The target is an HPt domain-containing protein, or possibly one domain of it. Its site is a mostly helical surface that mixes hydrophobic and charged side chains, and the binder is an antibody Fv with a heavy chain (HC) and a light chain (LC). Every structure and outcome here comes from prediction rather than experiment.

Target sequence: MVDQVAVLLPDESAGLEPERLEALYARLGPKEGEDVVCRAMEELAFRLGQAQRFHDAGDDDGLIGCIRALGAIADQIGMCALRRVAEDVVQCARDGDPVALAATLARLARLGERSLYAIWDLQDVTV

Starting binder: VH: EVQLQESGPSLVKPSQTLSLTCSVTGVSITSRFLNWIRKFPGNKFEYMGYIFSADLISYNPSLKSRISFTRDTSKNQFYLKLNSVTTEDTATYYCAIQEVGIWGAGTTVTVSS VL: DVVMTQSPVSLPVSLGDQASISCRSSQSVDDEVYKNGLHWFLQKPGQSPKLLIYKASNRASGVPDRFSGSGSGTDFTFKISRVEAEDLGVYFCFQLLEGPITFGGGTKLEIK

The predicted pose of the binder on its target:
């Protein structure tokens, strides 16, 4: 196995916990594990889009629910940095700070894209 | 082996819509960033944007009013439409996946009357 | 948009020479979490682009070890330790961290 990002590199340790994916693949095998990861990634993409729509509509309750679900999915597949930023978005929404909410939501969106890229980067290197 | 292949017209008239297809073999397009890039004469590349899913699409702002992306996971294909083309849109068009690490062969499109 | 500036535009070499290409970005392309959003690819005449180096310094699968990359922030370097005939073509850097992906203008590696 080529070791670029199948084992966490120091400069990527804050973004992914590869042991979560390794455990998932060990339990389910490569095919079922990939299916679970792909479904989680599609759900993350859906939630990122919905979060922006809730925010644009001023629906903070919908936003909080959406972001908490996003954080849970991120946690399931080892996207630890994304999970932490999701917690920050929820806190900003609860605090009622519209400037901090907009800033942390923008950070969540950017980090979400990078995390979705990074998960395939791991798999590409190991192929 | 993962392969991408662009297809579509090689000649399009000004003001028409350019439609291109990227056909992917060797890997599913599901849960992947599906990119379009073009190369103008003179070795200038321009990133056009990506589609990940119907809920996550990004367009280069320079093209935002004229461009749309779709995909069909059952055919393992994704698509580009570029409206109202001009001669400035003459380029070789590429599709790419995996952080723009795997590219198609490219298809040259000339916009000319 | 992040502007990527490559130099030189043309790099004539003899086979066996070392080659060095610079890429500079108008702002940092290091991601806070995932680091090093700078990549290098080669396009040979009549061929599709081929990724060589990703995240500034990592060789893509099947890329010979005579190719290397280094740098961080806004200043990046790509090197070929010993140029072979199959290395001729145009080398590009690109970033994929901020705004739309943007590309350098290319460096043509050619025989003196």
């Amino acid at each position: 196995m080529v070791d670029q990002v199948a084992v966490l590199l120091p400069d990527e340790s804050a973004g992914l916990e590869p042991e979560r994916l390794e455990a998932l693949y060990a339990r389910l095998g490569p095919k079922e594990g990939e299916d679970v990861v792909c479904r989680a990634m599609e759900e993350l993409a859906f939630r990122l889009g919905q979060a922006q729509r809730f925010h644009d509509a001023g629906d903070d309750d919908g936003l909080i629910g959406c972001i908490r679900a996003l954080g849970a999915i991120a946690d399931q597949i080892g996207m630890c940095a994304l999970r932490r930023v999701a917690e920050d978005v929820v806190q900003c929404a609860r605090d009622g700070d519209p400037v901090a909410l907009a800033a942390t939501l923008a950070r969540l969106a950017r980090l979400g894209e990078r995390s979705l890229y990074a998960i395939w980067d791991l798999q590409d290197v190991t192929v | 082996e993962v392969q991408l292949q662009e297809s579509g017209p090689s000649l399009v008239k000004p003001s028409q819509t350019l439609s291109l297809t990227c056909s992917v073999t060797g890997v599913s397009i599901t849960s992947r960033f599906l990119n379009w890039i073009r190369k103008f004469p003179g070795n200038k590349f321009e990133y056009m944007g990506y589609i990940f899913s119907a809920d996550l699409i990004s367009y280069n702002p320079s093209l935002k009013s004229r461009i749309s992306f779709t995909r069909d996971t059952s055919k393992n294909q994704f698509y580009l439409k570029l409206n109202s083309v001009t001669t400035e849109d003459t380029a070789t068009y590429y599709c790419a996946i995996q952080e723009v690490g795997i590219w198609g062969a490219g298809t040259t499109v000339t916009v000319s009357s | 948009d992040v502007v990527m500036t490559q130099s030189p535009v043309s790099l004539p070499v003899s086979l066996g020479d070392q080659a060095s290409i610079s890429c500079r970005s108008s702002q940092s392309v290091d991601d806070e979490v995932y680091k090093n959003g700078l990549h290098w690819f080669l396009q040979k005449p009549g061929q599709s682009p081929k990724l060589l180096i990703y995240k500034a310094s990592n060789r893509a699968s099947g890329v010979p070890d005579r190719f290397s990359g280094s740098g961080s922030g806004t200043d990046f370097t790509f090197k070929i330790s010993r140029v072979e005939a199959e290395d001729l073509g145009v080398y590009f850097c690109f970033q994929l961290l901020e705004g739309p992906i943007t590309f350098g203008g290319g460096t043509k590696l050619e025989i003196k």

Numbering runs sequentially along each chain, and residues without an HC or LC label belong to the target. Each design is compared with the reference, the best so far, which at first is the starting binder.

How does HC Glu99Thr/LC Asp31Lys compare with the reference?

Result: It probably underperforms by a wide margin. HC Glu99 lies against Tyr117, near the like-charged Asp121, while LC Asp31 forms a salt bridge with Arg110. The mutant cannot be placed reliably. Lysine facing arginine could be repulsive, but neither mutation can be blamed alone.

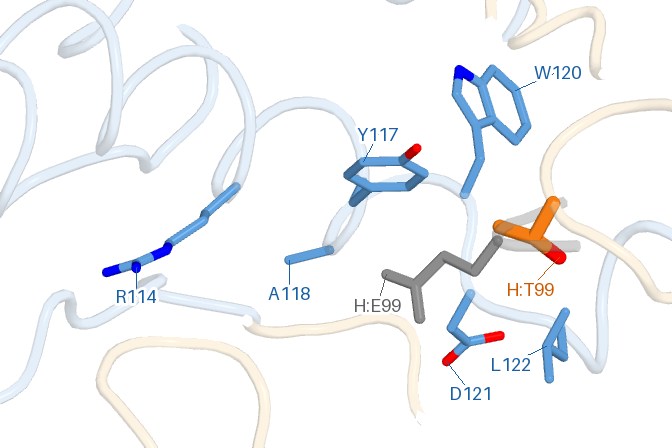
HC Glu99Thr near Tyr117 and Asp121, with the old side chain gray, the new one orange and target residues blue. Here and below, any dashes link polar atoms that lie close in one sampled model; the discussion ignores those that don't recur across predictions.

With HC Phe52Ala/HC Glu99Val, is binding tightened or loosened?

Result: Greatly loosened, by the look of the prediction. HC Phe52, in CDR-H2, nestles among Met41, Glu42, Ala45 and Leu116, and alanine is too small to fill that space. No dependable pose emerges, though the change at HC 99 may share the responsibility.

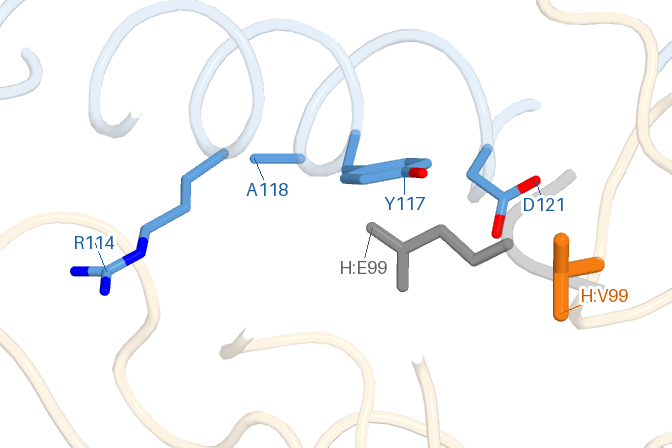
HC Glu99Val beside Tyr117 and Asp121.

Does binding drop with LC Tyr54Pro?

Result: No, it is predicted to hold steady. This framework tyrosine only grazes Asp121, and proline makes no lasting contact, so there seems little to lose.

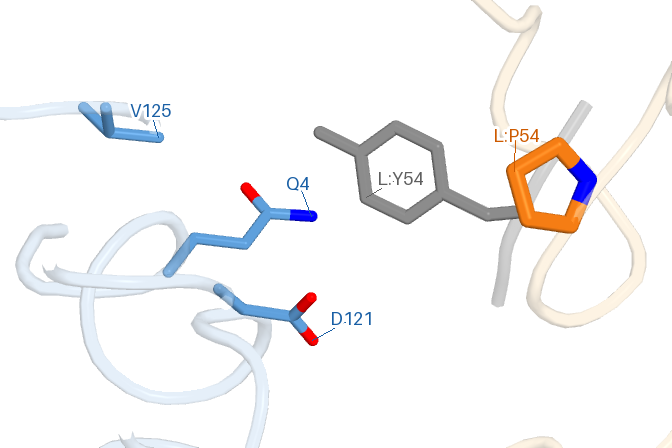
LC Tyr54Pro with Gln4, Asp121 and Val125.

Does the binder bind better with HC Phe33Met/HC Phe52Leu?

Result: No, far worse in the prediction. HC Phe33, in CDR-H1, covers Glu113, Leu116 and Tyr117, sharing Leu116 with HC Phe52. Both replacements are hydrophobic, yet the complex has no trustworthy pose. Flat aromatic shape may matter at one or both positions.

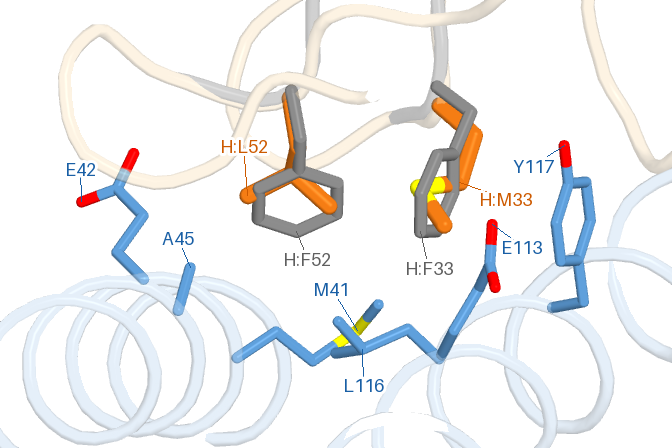
HC Phe33Met and HC Phe52Leu near Met41, Leu116 and Tyr117.

Is HC Tyr50Phe an upgrade for binding?

Result: No, it is a predicted downgrade. Phenylalanine still rests against Glu113 but lacks the hydroxyl that hydrogen-bonds to it. That bond is the likely loss, since a carboxylate at an interface benefits from a donor.

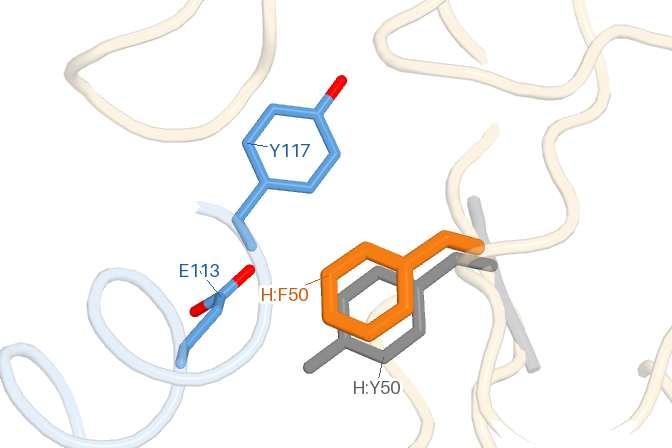
HC Tyr50Phe beside Glu113 and Tyr117.

Does HC Ser53His leave the target bound more firmly?

Result: No, less firmly, as modelled. The CDR-H2 serine brushes Glu42 and Ala45, whereas histidine presses against both and Phe46, and hydrogen-bonds to the backbone of Glu42 and Phe46. Elsewhere, LC Glu98 loses its salt bridge with Arg110. The larger side chain may gain local contacts at the expense of the overall fit.

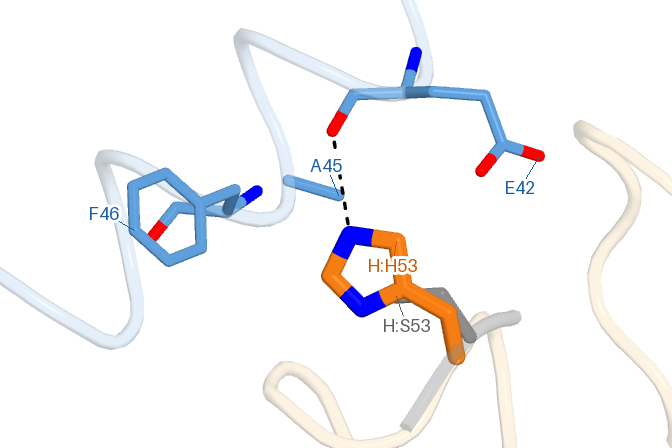
HC Ser53His against Glu42, Ala45 and Phe46.

How does LC Tyr34Asn measure up?

Result: It probably matches the reference. This CDR-L1 tyrosine touches Gly15, Leu111, Arg114, Ser115 and Ala118, hydrogen-bonding to Ser115 and the Gly15 backbone. Asparagine merely skims Arg114 and Asp121, and LC Val33 leaves Ala81. The contacts do not explain why this costs so little.

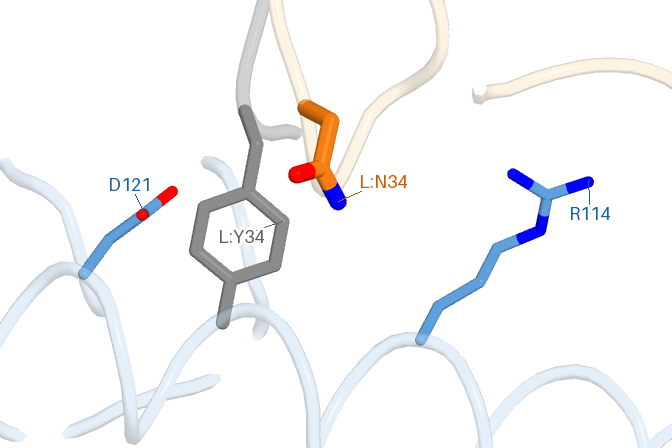
LC Tyr34Asn near Arg114 and Asp121, with the old binder laid onto the new pose.

Does HC Ser31Ala tighten or loosen binding?

Result: It tightens it, going by the prediction. Alanine gives up the serine's hydrogen bonds to Glu42 and the Cys38 backbone. It still sits against Cys38 and Met41, and its own backbone still bonds to Glu42 and Trp120. A methyl group plausibly suits these sulfur-containing neighbours better than a hydroxyl does. This design becomes the reference.

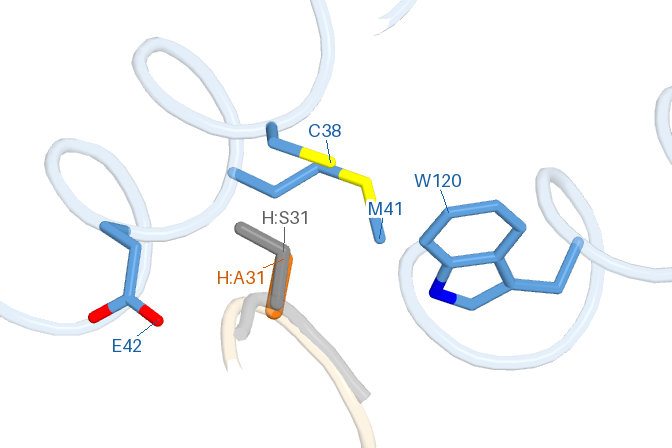
HC Ser31Ala among Cys38, Met41, Glu42 and Trp120.

With HC Phe52Asn, does binding drop?

Result: Yes, predicted binding drops sharply, and no reliable pose remains. Here the position changes alone: a small polar amide replaces the ring lying against Met41, Ala45 and Leu116. Together with the alanine and leucine designs, this suggests that the patch needs a large aromatic group.

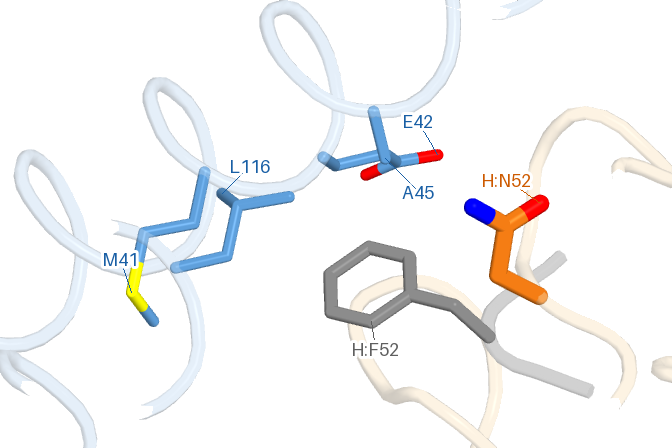
HC Phe52Asn facing Met41, Glu42, Ala45 and Leu116.

Is the target bound better with LC Tyr34Ser?

Result: No, about the same in the model. Serine loses the tyrosine's broad contacts and only grazes Ser13. The pose shifts: LC Val33 leaves Leu111 and LC Leu97 leaves Arg114, but HC Glu99 moves away from Asp121 and joins LC Tyr54 against Leu122. These changes may offset each other.

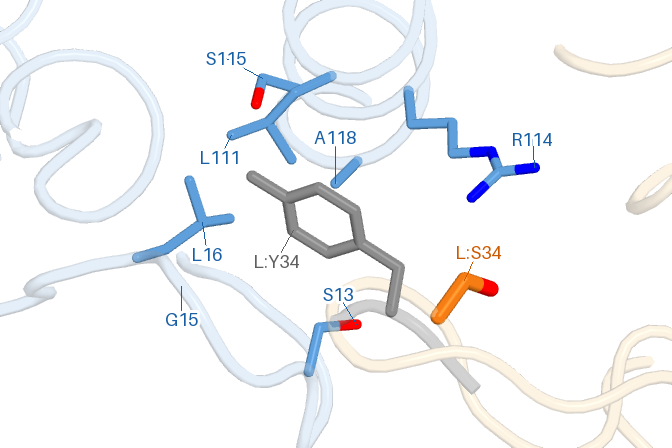
LC Tyr34Ser with Ser13, Gly15, Leu111 and Ser115.

Is HC Val100Leu/LC Gly99Gln an upgrade over the reference?

Result: Yes, it is a predicted upgrade. Neither valine nor leucine at HC 100, in CDR-H3, contacts the target consistently. In CDR-L3, glutamine just reaches Glu113 and Tyr117, where glycine had no stable contact. So light a touch hardly explains the gain, and neither mutation is isolated. Both pass into the new reference.

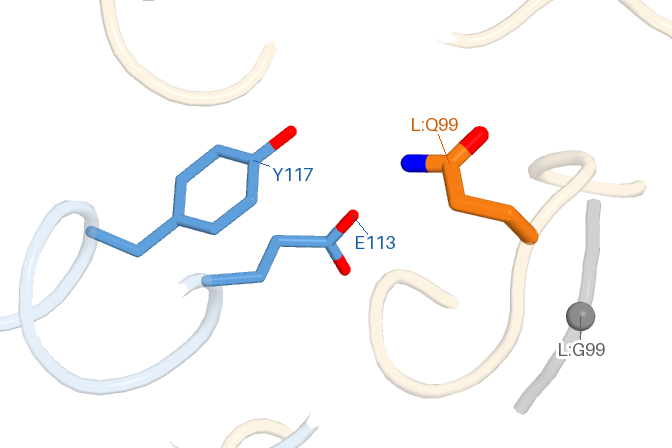
LC Gly99Gln near Glu113 and Tyr117.

Is the target held more firmly with LC Tyr54Leu?

Result: No, just as firmly, by prediction. Neither side chain engages the target steadily. LC Asp31 and LC Glu98, which pair with Arg114 in this reference, lose those salt bridges without evident cost, so these particular pairings may be dispensable.

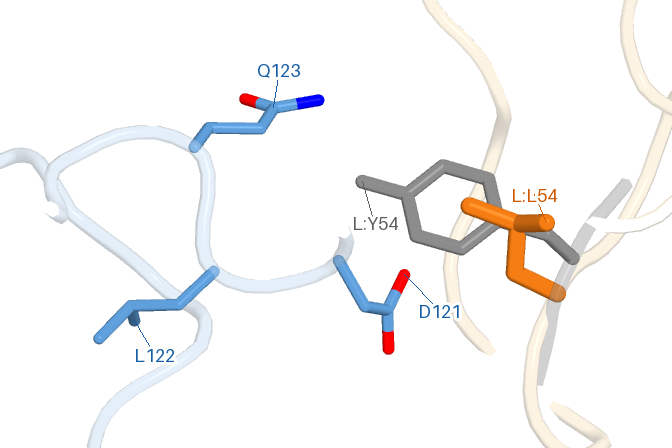
LC Tyr54Leu near Asp121, Leu122 and Gln123.

How does LC Asp31Arg/LC Tyr34Val fare against the reference?

Result: It probably underperforms. In the reference, LC Asp31 pairs with Arg114 and LC Tyr34 touches Ala118. The mutant adopts a different pose, with the arginine brushing Ala45 and Phe46 and the valine against Met41 and Glu42. Charge repulsion is a reasonable suspect, since other LC 34 replacements are tolerated, but it is not tested alone.

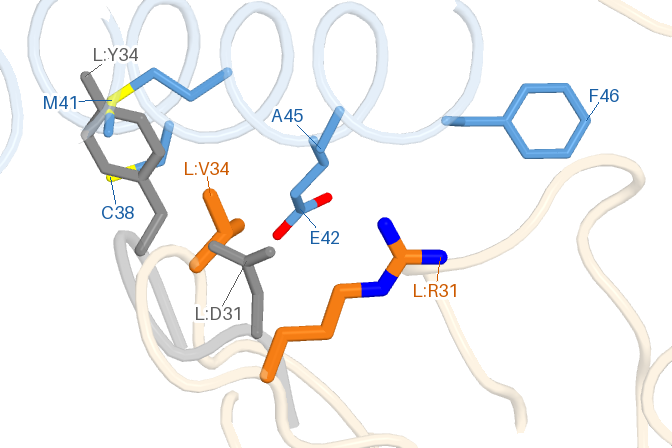
LC Asp31Arg and LC Tyr34Val near Met41, Glu42, Ala45 and Phe46, with the old binder laid onto the new pose.

With LC Tyr34Leu/LC Tyr54Leu, is binding tighter or looser?

Result: Seemingly neither, as computed. LC Leu34 keeps the contact with Ala118 and adds Arg114 and Tyr117, while LC Val33 loses Leu111, perhaps an even trade. LC 54 again has no lasting contact.

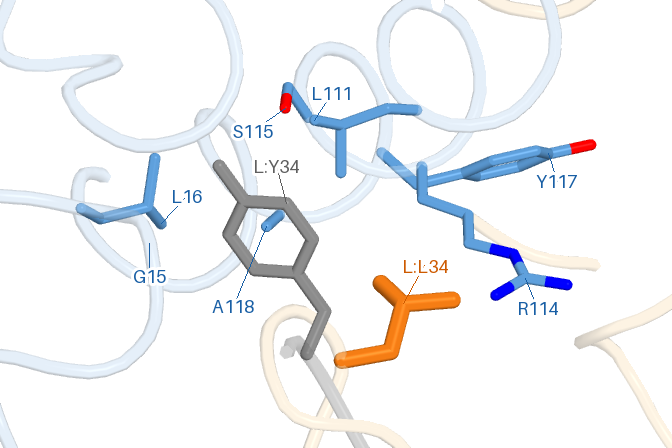
LC Tyr34Leu with Arg114, Tyr117 and Ala118.

Does binding fall with HC Ala31Gly?

Result: Yes, it is predicted to drop. The backbone hydrogen bonds to Glu42 and Trp120 survive, but the contacts with Cys38 and Met41 vanish. New contacts, HC Thr30 with Glu42 and LC Leu51 with Leu122, apparently do not compensate. With alanine ahead of both serine and glycine, a small nonpolar group looks best here.

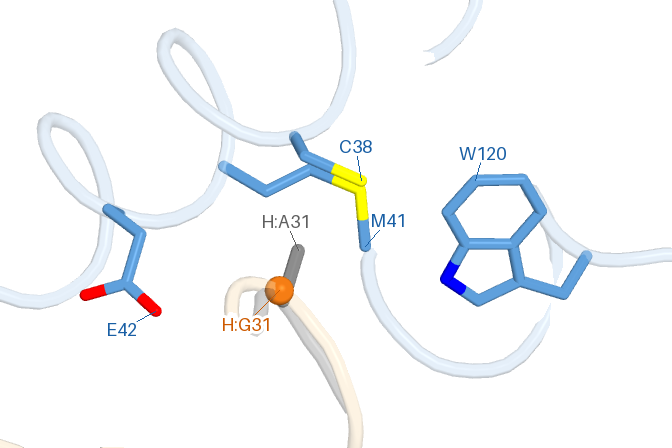
HC Ala31Gly with Cys38, Met41, Glu42 and Trp120.

Does the binder do better with HC Gln98Gly/LC Tyr34Leu?

Result: Yes, it is expected to bind better. In CDR-H3, glycine lightly meets Tyr117, where glutamine had no steady contact. LC Leu34 adds Arg114 to the Ala118 contact, and HC Thr30 settles against Glu42. The leucine brought no gain in its earlier pairing, which hints that glycine helps the loop fit, though only the combination is tested. Both mutations enter the reference.

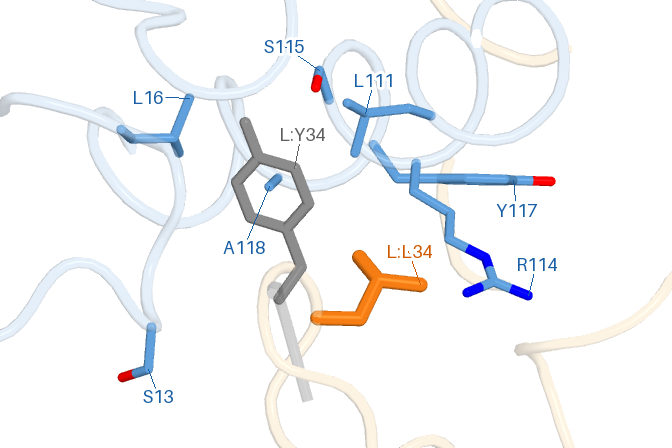
LC Tyr34Leu beside Arg114 and Ala118.

Is HC Ser53Thr/LC Lys35Arg a step up for binding?

Result: No, it is a sideways move in the prediction. Threonine leans on Glu42, which serine only brushed. The arginine in CDR-L1 forms a salt bridge with Asp11, where lysine skimmed Ser13 and Ala14. A salt bridge that is likely exposed to water may add little.

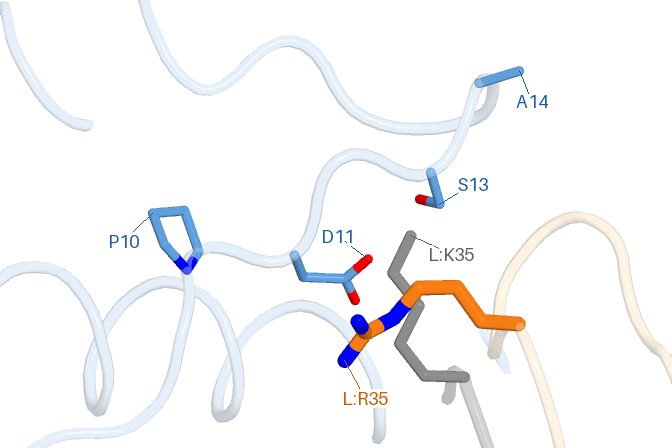
LC Lys35Arg near Asp11, Ser13 and Ala14.

The best design overall carries HC Ser31Ala/HC Gln98Gly/HC Val100Leu/LC Tyr34Leu/LC Gly99Gln. It is predicted to bind far better than the start, with a confidently modelled interface.

Final binder: VH: EVQLQESGPSLVKPSQTLSLTCSVTGVSITARFLNWIRKFPGNKFEYMGYIFSADLISYNPSLKSRISFTRDTSKNQFYLKLNSVTTEDTATYYCAIGELGIWGAGTTVTVSS VL: DVVMTQSPVSLPVSLGDQASISCRSSQSVDDEVLKNGLHWFLQKPGQSPKLLIYKASNRASGVPDRFSGSGSGTDFTFKISRVEAEDLGVYFCFQLLEQPITFGGGTKLEIK

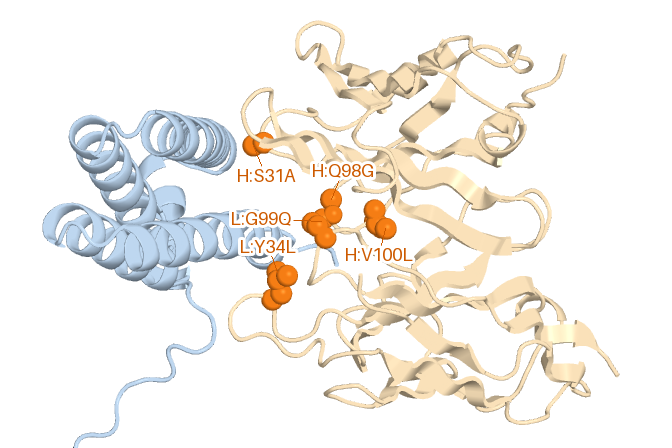
The whole final complex, with the target pale blue, the binder pale orange and side chains that differ from the start as orange spheres.

So what does this target want? The predictions favor a heavy-chain core with phenylalanine at HC 52 against Met41, Ala45 and Leu116, a tyrosine hydroxyl at HC 50 for Glu113, and alanine's methyl at HC 31 against Cys38 and Met41. HC Phe33 and HC Glu99, both on Tyr117, are prudent to keep, although they are changed only in pairs. Around this core, the final model matches charges: HC Asp55 with Arg53, HC Arg71 with Glu42, LC Lys55 with Asp121, and LC Asp31 and LC Glu98 with Arg114.

The predictions also favor HC Leu100 together with LC Gln99, and HC Gly98 together with LC Leu34, while LC 34 and LC 54 tolerate varied side chains. They argue against a small or polar residue at HC 52, glycine at HC 31, phenylalanine at HC 50, bulky histidine at HC 53 and, more tentatively, a positive charge at LC 31.